# A minibinder against a CdiI C-terminal domain-containing protein

A phenylalanine on a beta strand, with an aspartate and a glutamate just beyond it, marked this site on a CdiI C-terminal domain-containing protein from Pseudomonadota. Every structure and change in binding described here was computed, and none was measured.

Target sequence: MSKFDILLDDSIFESEGEQVVLGSINIGDFQEKFYASLSYWDRNQYLSQWKLALERVLNGEPCSALVTTMYDPSKANFIFWWVLYVLEDEIYIQNHTLFLDEVDSPFNEFDLYSSIPDRKTQTEEGESISEWKVKMSAVKEFYDCYEVNDAKLMASDIC

Starting binder, 92 residues: QLSSSSSLSFEEFKEKVDEVKKKVDDPNDPFIQVKELVLDFVDSVISEGSVNSREPVIRVIRWLRRSKKFKRFDGPQMQQLMIQLNIKYKDQ

The two are predicted to dock like this:
């Protein structure tokens, strides 16, 4: 069964003058690490966005997105995200940038999914767009463990 | 103090980056060369461009994020390069 997860480490450290937490996404055999900036969102905002984004997919929405870097929209005009496209029992995943100044209205969490582009596998110039695939069941398996992990993380923050 | 008359096109820039990637013996060495090419290209185009200086940055960031050619490089390093581009040239 293909594996899927997206995780944040507990430790906060400084990189290039900003506070970050190290994250990873695993899509089958592929892994990419990233820094989740804490300059605008805190750690729990990333985790909550991911939980809601995965719920969208599991509840039958045709697409969703996992934000991995979020900055103040008035200062930085893009975010980094992984876009999920649902086709039958499979999820196709692409690594994209959302440029916030290309949307008509102020950025907010309820509008970000409407900014997901149509799925394409090639650019107009014919270059391949990187894409990975997992089963819906792999996402559901991770999501079911996410509820347990989310509760554990909240208890740790309180303690 | 470079003349503005000889800046690279985006296609010529991509060819130079592809040339570096063909010679990969050490992932860190090719990344440094790619980073320098990216920064030099964006600086060159912005210094010659009109008021719409953001379009070259957007094209480069999209290419770096969407092309499988760059997925062998360290994710945080690639991310920092793209963030440097966006922050450095946002206000121009």
């Amino acid at each position: 069964m293909s594996k899927f997860d997206i995780l944040l480490d507990d430790s906060i450290f400084e990189s290039e003058g900003e506070q970050v937490v190290l994250g990873s996404i695993n899509i089958g055999d592929f892994q990419e690490k990233f820094y989740a900036s804490l300059s605008y969102w805190d750690r729990n905002q990333y985790l909550s966005q991911w939980k809601l984004a995965l719920e969208r997919v599991l509840n039958g929405e045709p697409c969703s997105a996992l934000v991995t870097t979020m900055y103040d929209p008035s200062k930085a005009n893009f975010i980094f995200w992984w876009v999920l496209y649902v086709l039958e029992d499979e999820i196709y995943i692409q690594n994209h940038t959302l440029f916030l100044d290309e949307v008509d209205s102020p950025f907010n969490e309820f509008d970000l999914y409407s900014s997901i582009p149509d799925r394409k596998t090639q650019t107009e110039e014919g270059e391949s767009i990187s894409e990975w695939k997992v089963k819906m069941s792999a996402v559901k398996e991770f999501y079911d463990c996410y509820e347990v992990n989310d509760a554990k993380l909240m208890a740790s923050d309180i303690c | 103090q470079l003349s503005s008359s000889s800046s690279l096109s985006f296609e010529e820039f991509k060819e130079k980056v592809d040339e570096v990637k063909k010679k990969v013996d050490d992932p860190n060495d090719p990344f440094i060369q790619v980073k320098e090419l990216v920064l030099d290209f964006v600086d060159s185009v912005i210094s010659e461009g009109s008021v719409n200086s953001r379009e070259p940055v957007i094209r480069v960031i999209r290419w770096l994020r969407r092309s499988k050619k760059f997925k062998r490089f360290d994710g945080p390093q690639m991310q920092q390069l793209m963030i440097q581009l966006n922050i450095k040239y946002k206000d121009q």

In the starting model, binder helix 3 lay across that phenylalanine, target F99, and reached the acidic D101 and E102. The following binder loop ran beside target S130, and helix 4 covered target Y35, F78 and F80. Each step was made on the current lead and compared with it.

Step 1. The mutation was I to V at position 61, in binder helix 3, where the isoleucine packed against target T97 and F99. Predicted affinity was far lower, and the complex could not be modelled reliably. Valine is only one carbon smaller, which suggested that this spot needed a close hydrophobic fit.

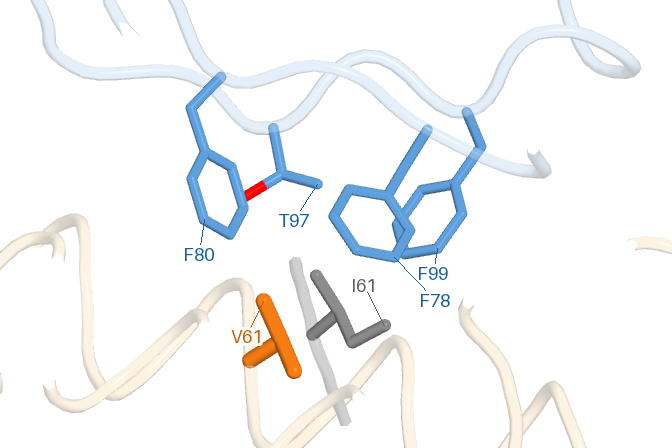
Binder I to V at position 61 near target T97 and F99, with the old side chain gray, the new one orange and target residues blue. These views use one predicted model apiece and draw its polar contacts as dashes; the text counts only contacts that most of the models share.

Step 2. In binder helix 4, Q to Y at position 80 replaced a glutamine resting on target E16. The variant underperformed in silico. Tyrosine still touched E16, but binder K71 lost its contacts with target F30 and E32, and binder R65 left target F80. New loop contacts with target E127 and S128 apparently did not compensate.

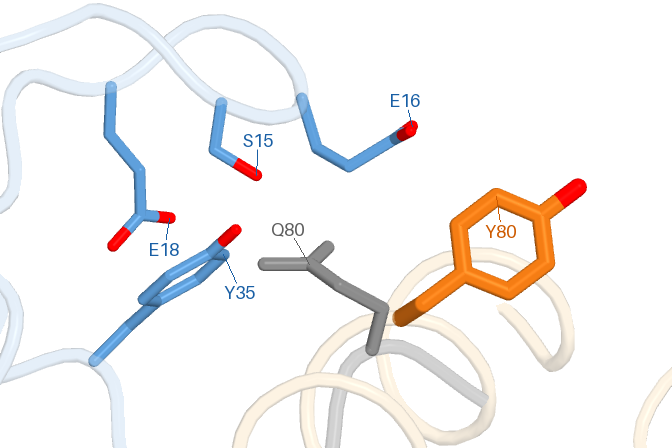
Binder Q to Y at position 80, with target S15, E16, E18 and Y35.

Step 3. This step combined R to A at position 65 with K to H at position 69. Binder R65, in helix 3, packed against target F80 and hydrogen-bonded to N95, while the loop residue K69 only grazed target E127. Predicted affinity fell. The binder shifted, leaving A65 against target T97 and F99 and H69 without a stable partner, and salt bridges to target D101 and E127 broke. Losing arginine's reach was a plausible cause, though neither mutation was tested alone.

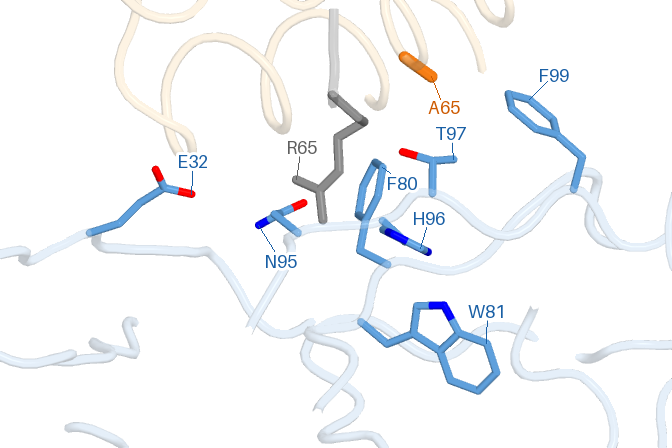
Binder R to A at position 65, with target residues including F80, N95, T97 and F99.

Step 4. The mutations were R to L at position 62 and S to M at position 67. Binder R62, in helix 3, lay on target F99 and formed a salt bridge with E102; S67, in the loop, brushed target S130. The pair underperformed badly in silico, and no trustworthy arrangement of the complex emerged. Either the lost charge or the bulkier loop residue could have been responsible.

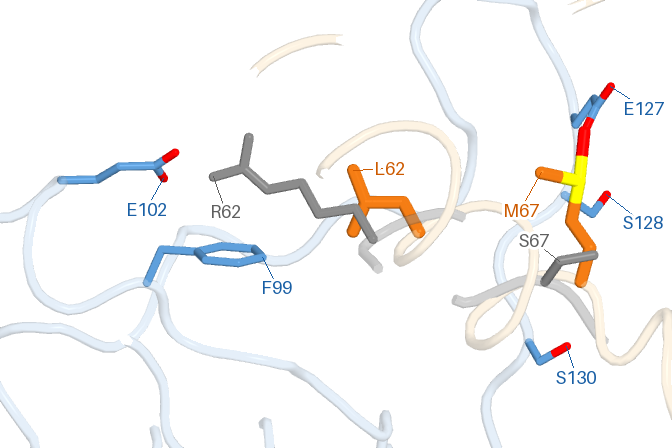
Binder R to L at position 62 and S to M at position 67, with target residues including F99, E102 and S130.

Step 5. Binder helix 3 received E to K at position 55 and R to L at position 66. E55 had no lasting target contact, whereas R66 packed against target H96 and I129 and hydrogen-bonded through its backbone to S130. Predicted affinity was higher, and this became the current lead. L66 kept those contacts and K55 remained free. Binder R59 gained a salt bridge to target E125, while binder R62 lost its bridge to E102. Leucine may have suited the I129 surface, or lysine the acidic surroundings, but their contributions were not separated.

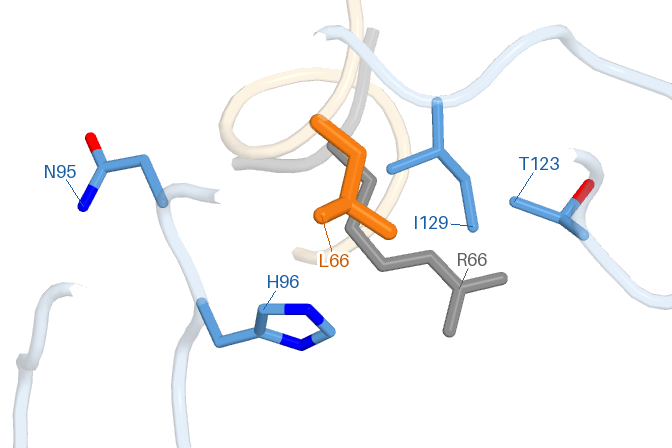
Binder R to L at position 66, with target N95, H96, T123 and I129.

Step 6. I to R at position 58 was paired with F to I at position 70. Binder I58, in helix 3, sat against target F99 and E102, and the loop residue F70 made no consistent target contact. The variant underperformed the current lead in silico. R58 formed salt bridges with target D101 and E102, and I70 stayed off the target, but the binder moved and its K71 lost target F30 and N95. The phenylalanine might have supported the loop from within the binder.

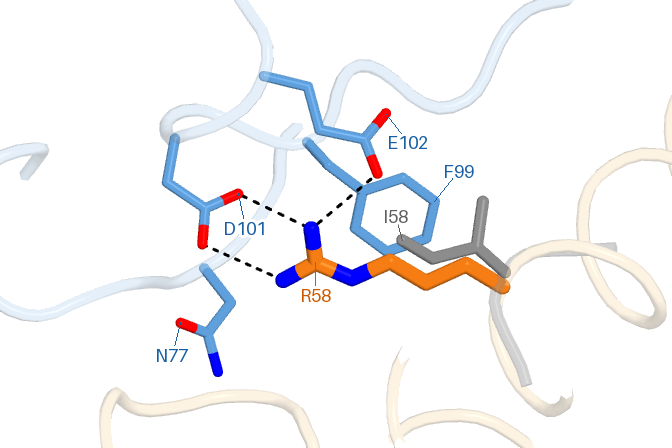
Binder I to R at position 58, with target N77, F99, D101 and E102.

Step 7. Here the mutations were R to Q at position 62 and P to L at position 76. Binder R62 rested on target F99, and P76, in helix 4, on target K33, F34 and Y35. Predicted affinity dropped sharply. Q62 hardly reached F99. L76 added a contact with target L22, but binder I83 came off target F78 and F80. Weaker cover of F99 or displacement of helix 4 by leucine could each have contributed.

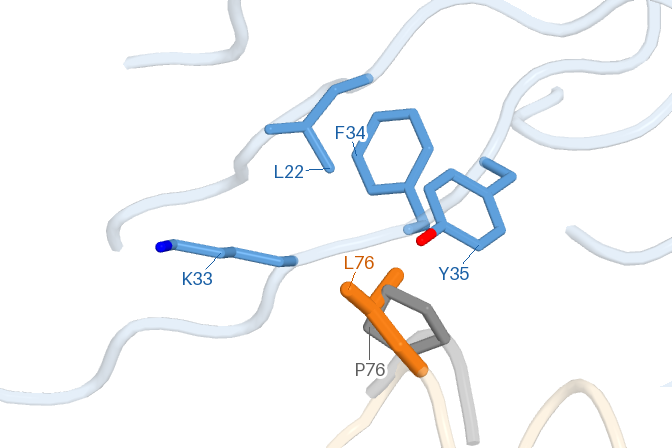
Binder P to L at position 76, with target L22, K33, F34 and Y35.

Step 8. Near the binder's C-terminus, K to Q at position 90 replaced a helix 4 lysine that hydrogen-bonded to the backbone of target K75. The result was lower predicted affinity. The shorter glutamine only skimmed K75, and binder K71 lost its hydrogen bond to target N95. The missing bonds may have explained the decline.

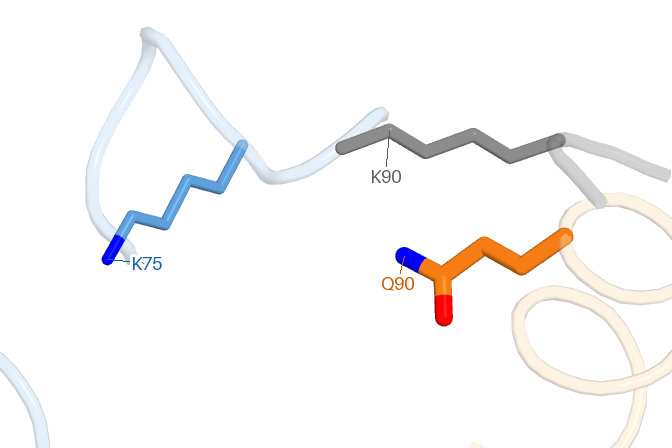
Binder K to Q at position 90 beside target K75, with the old binder laid onto the new pose.

Step 9. Binder helix 4 took G to N at position 75 and Q to K at position 80. The glycine made only glancing contact with target E32 and K33, and the glutamine lay on target E16. In silico, the pair underperformed by a wide margin. K80 stayed on E16, while N75 packed against target F34 and F80 and hydrogen-bonded to E32, T68 and N95. However, the binder shifted and its K71 lost target F30 and the E32 salt bridge. A side chain in glycine's place may have forced that movement, though K80 could not be excluded.

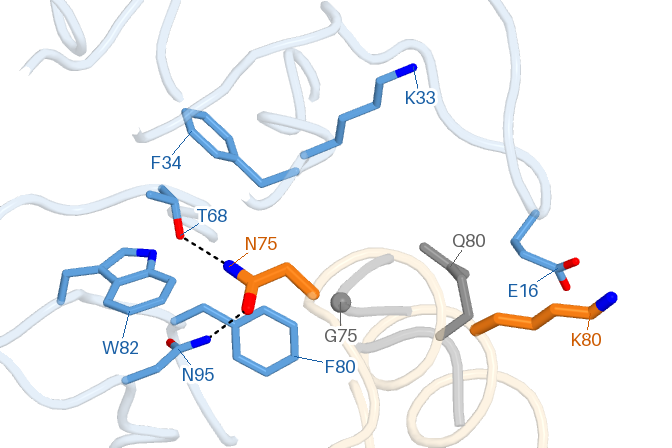
Binder G to N at position 75 and Q to K at position 80, with target residues including E16, F34, F80 and N95, and the old binder laid onto the new pose.

Step 10. I to R at position 58 was made alone, again replacing the binder isoleucine on target F99 and E102. It outperformed the current lead in silico and was carried forward. Arginine kept the packing and added salt bridges to target D101 and E102. Binder R62 regained its E102 bridge, and binder R59 switched from target E125 to E127. A long stem ending in a positive charge seemed well matched to a ring bordered by acids. The comparison also implicated F to I at position 70 in the loss at step 6.

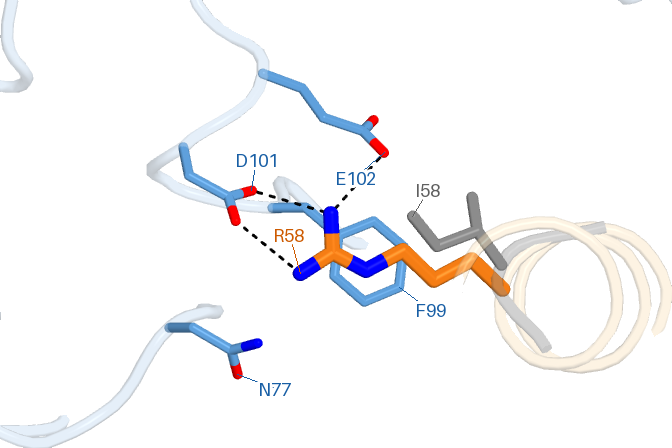
Binder I to R at position 58, with target F99, D101 and E102, and N77 also drawn.

Step 11. The mutation was R to V at position 65. In the current lead, this binder arginine packed against target F80, N95 and H96 and hydrogen-bonded to N95 and the H96 backbone. Predicted affinity was much lower. Valine still touched N95 and H96 but lost F80 and the hydrogen bonds, and binder K68 swung toward target E32. As with alanine in step 3, a short nonpolar side chain apparently could not replace arginine.

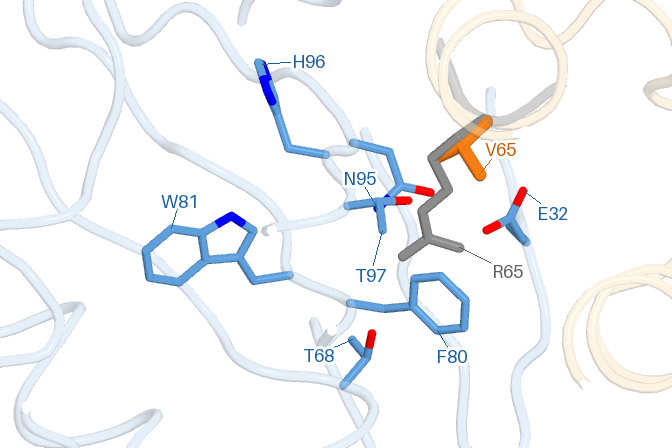
Binder R to V at position 65, with target residues including F80, N95 and H96.

Step 12. I to L at position 61 exchanged the binder isoleucine on target T97 and F99 for its isomer. The variant heavily underperformed in silico. Leucine kept F99 but lost T97, and the binder settled differently. Together with step 1, this suggested that both size and branching mattered here.

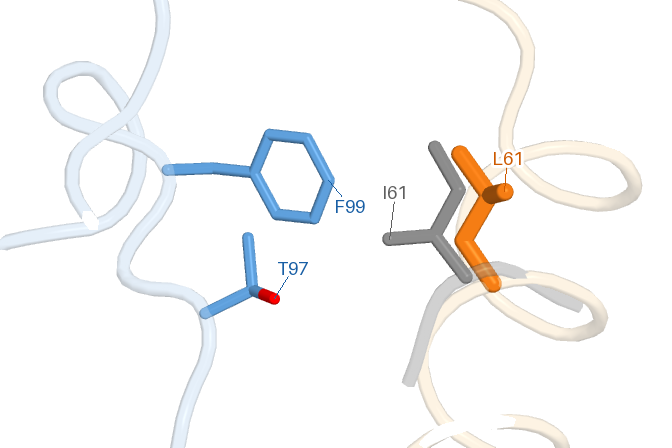
Binder I to L at position 61, with target T97 and F99.

Step 13. K to N at position 90 replaced a binder lysine that by now only brushed target K75. Predicted affinity was essentially unchanged, and the current lead was kept. Asparagine lightly touched target N77, and binder Y89 lost its hydrogen bond to that residue. Unlike in step 8, the lysine had no hydrogen bond to give up, which may have made it easier to replace.

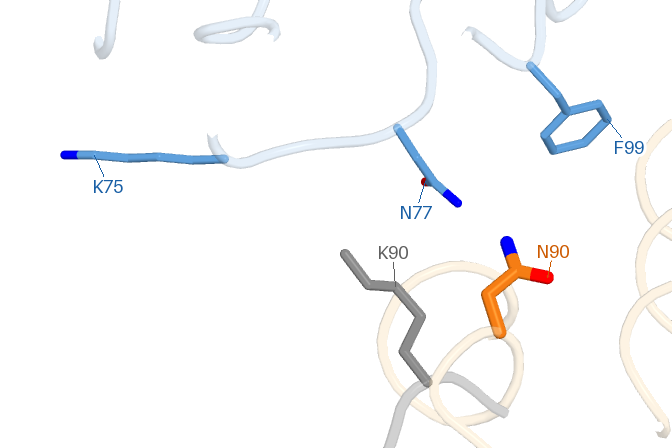
Binder K to N at position 90, with target K75, N77 and F99.

Step 14. This step joined I to A at position 61 with Q to V at position 80, binder residues that lay on target T97 and F99 and on target E16, respectively. Predicted affinity fell steeply. V80 retained E16, but A61 scarcely met F99, and the shifted binder lost salt bridges to target D101 and E127. Alanine was the likelier cause given steps 1 and 12, although it was not isolated.

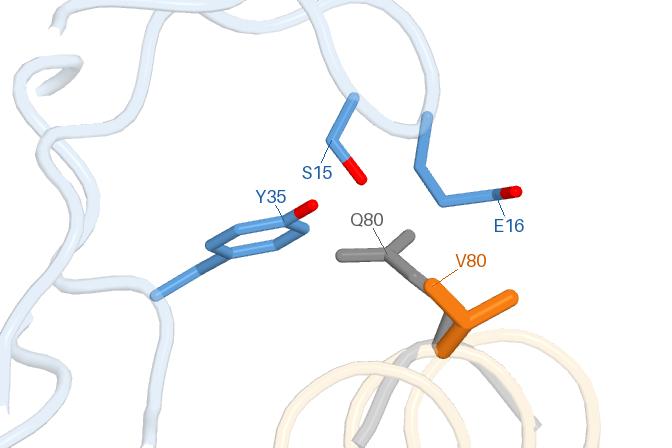
Binder Q to V at position 80, with target S15, E16 and Y35.

Step 15. D to E at position 40 accompanied R to V at position 65. Binder D40, in helix 2, had no persistent target contact, while R65 engaged target F80, N95 and H96. The pair greatly underperformed in silico. E40 stayed clear of the target, and V65 again lost F80 and the hydrogen bonds. Step 11 suggested that valine alone was enough to explain the result.

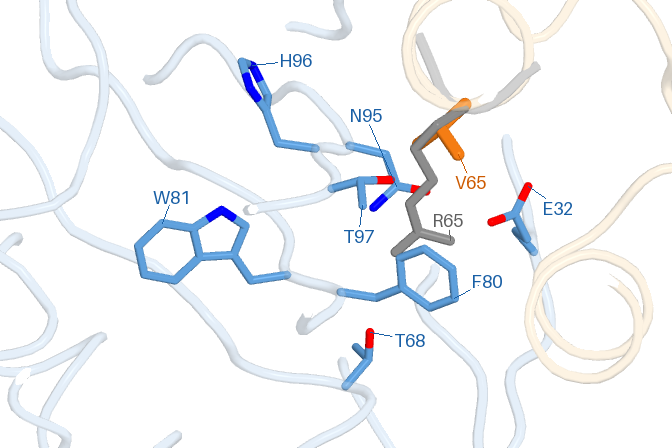
Binder R to V at position 65, among target residues including F80, N95, H96 and T97.

The best design came from step 10 and carried E to K at position 55, I to R at position 58 and R to L at position 66. Its predicted affinity was far higher than that of the starting binder, and its interface was modelled with confidence.

Final binder: QLSSSSSLSFEEFKEKVDEVKKKVDDPNDPFIQVKELVLDFVDSVISEGSVNSRKPVRRVIRWLRLSKKFKRFDGPQMQQLMIQLNIKYKDQ

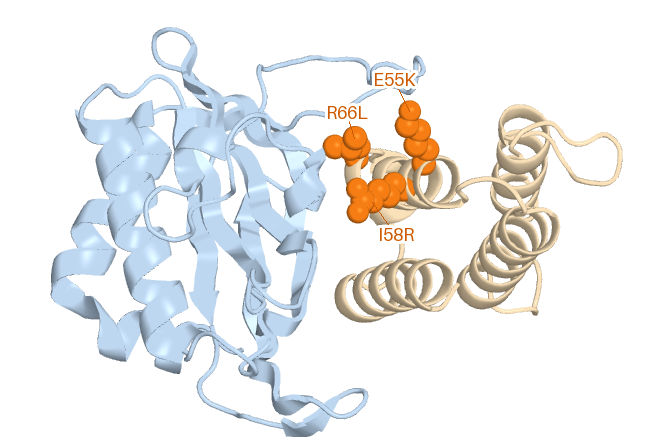
The whole final complex, with the target pale blue, the binder pale orange and the side chains that differ from the start as orange spheres.

For this target, the predictions favored a closely fitted hydrophobic center with long, positive side chains around it. Binder position 61 needed isoleucine against target T97 and F99, and position 65 did best with arginine reaching target F80, N95 and H96. Arginine at binder position 58 served both F99 and the acidic D101 and E102, alongside binder R54 and R62. Binder K55 and L66 were favored as a pair, with L66 on target H96 and I129. The best model also kept binder K71 on target F30 and E32, P76 and Q79 on target Y35, and I83 on target F78 and F80.

The predictions argued against shrinking or reshaping binder I61, putting short nonpolar residues at position 65, and placing tyrosine at position 80. They also advised caution with binder F70, despite its lack of target contact, and with R62, G75 and P76, which were changed only in paired mutations. New local contacts were no guarantee of higher predicted affinity, especially when the binder shifted and gave up existing ones.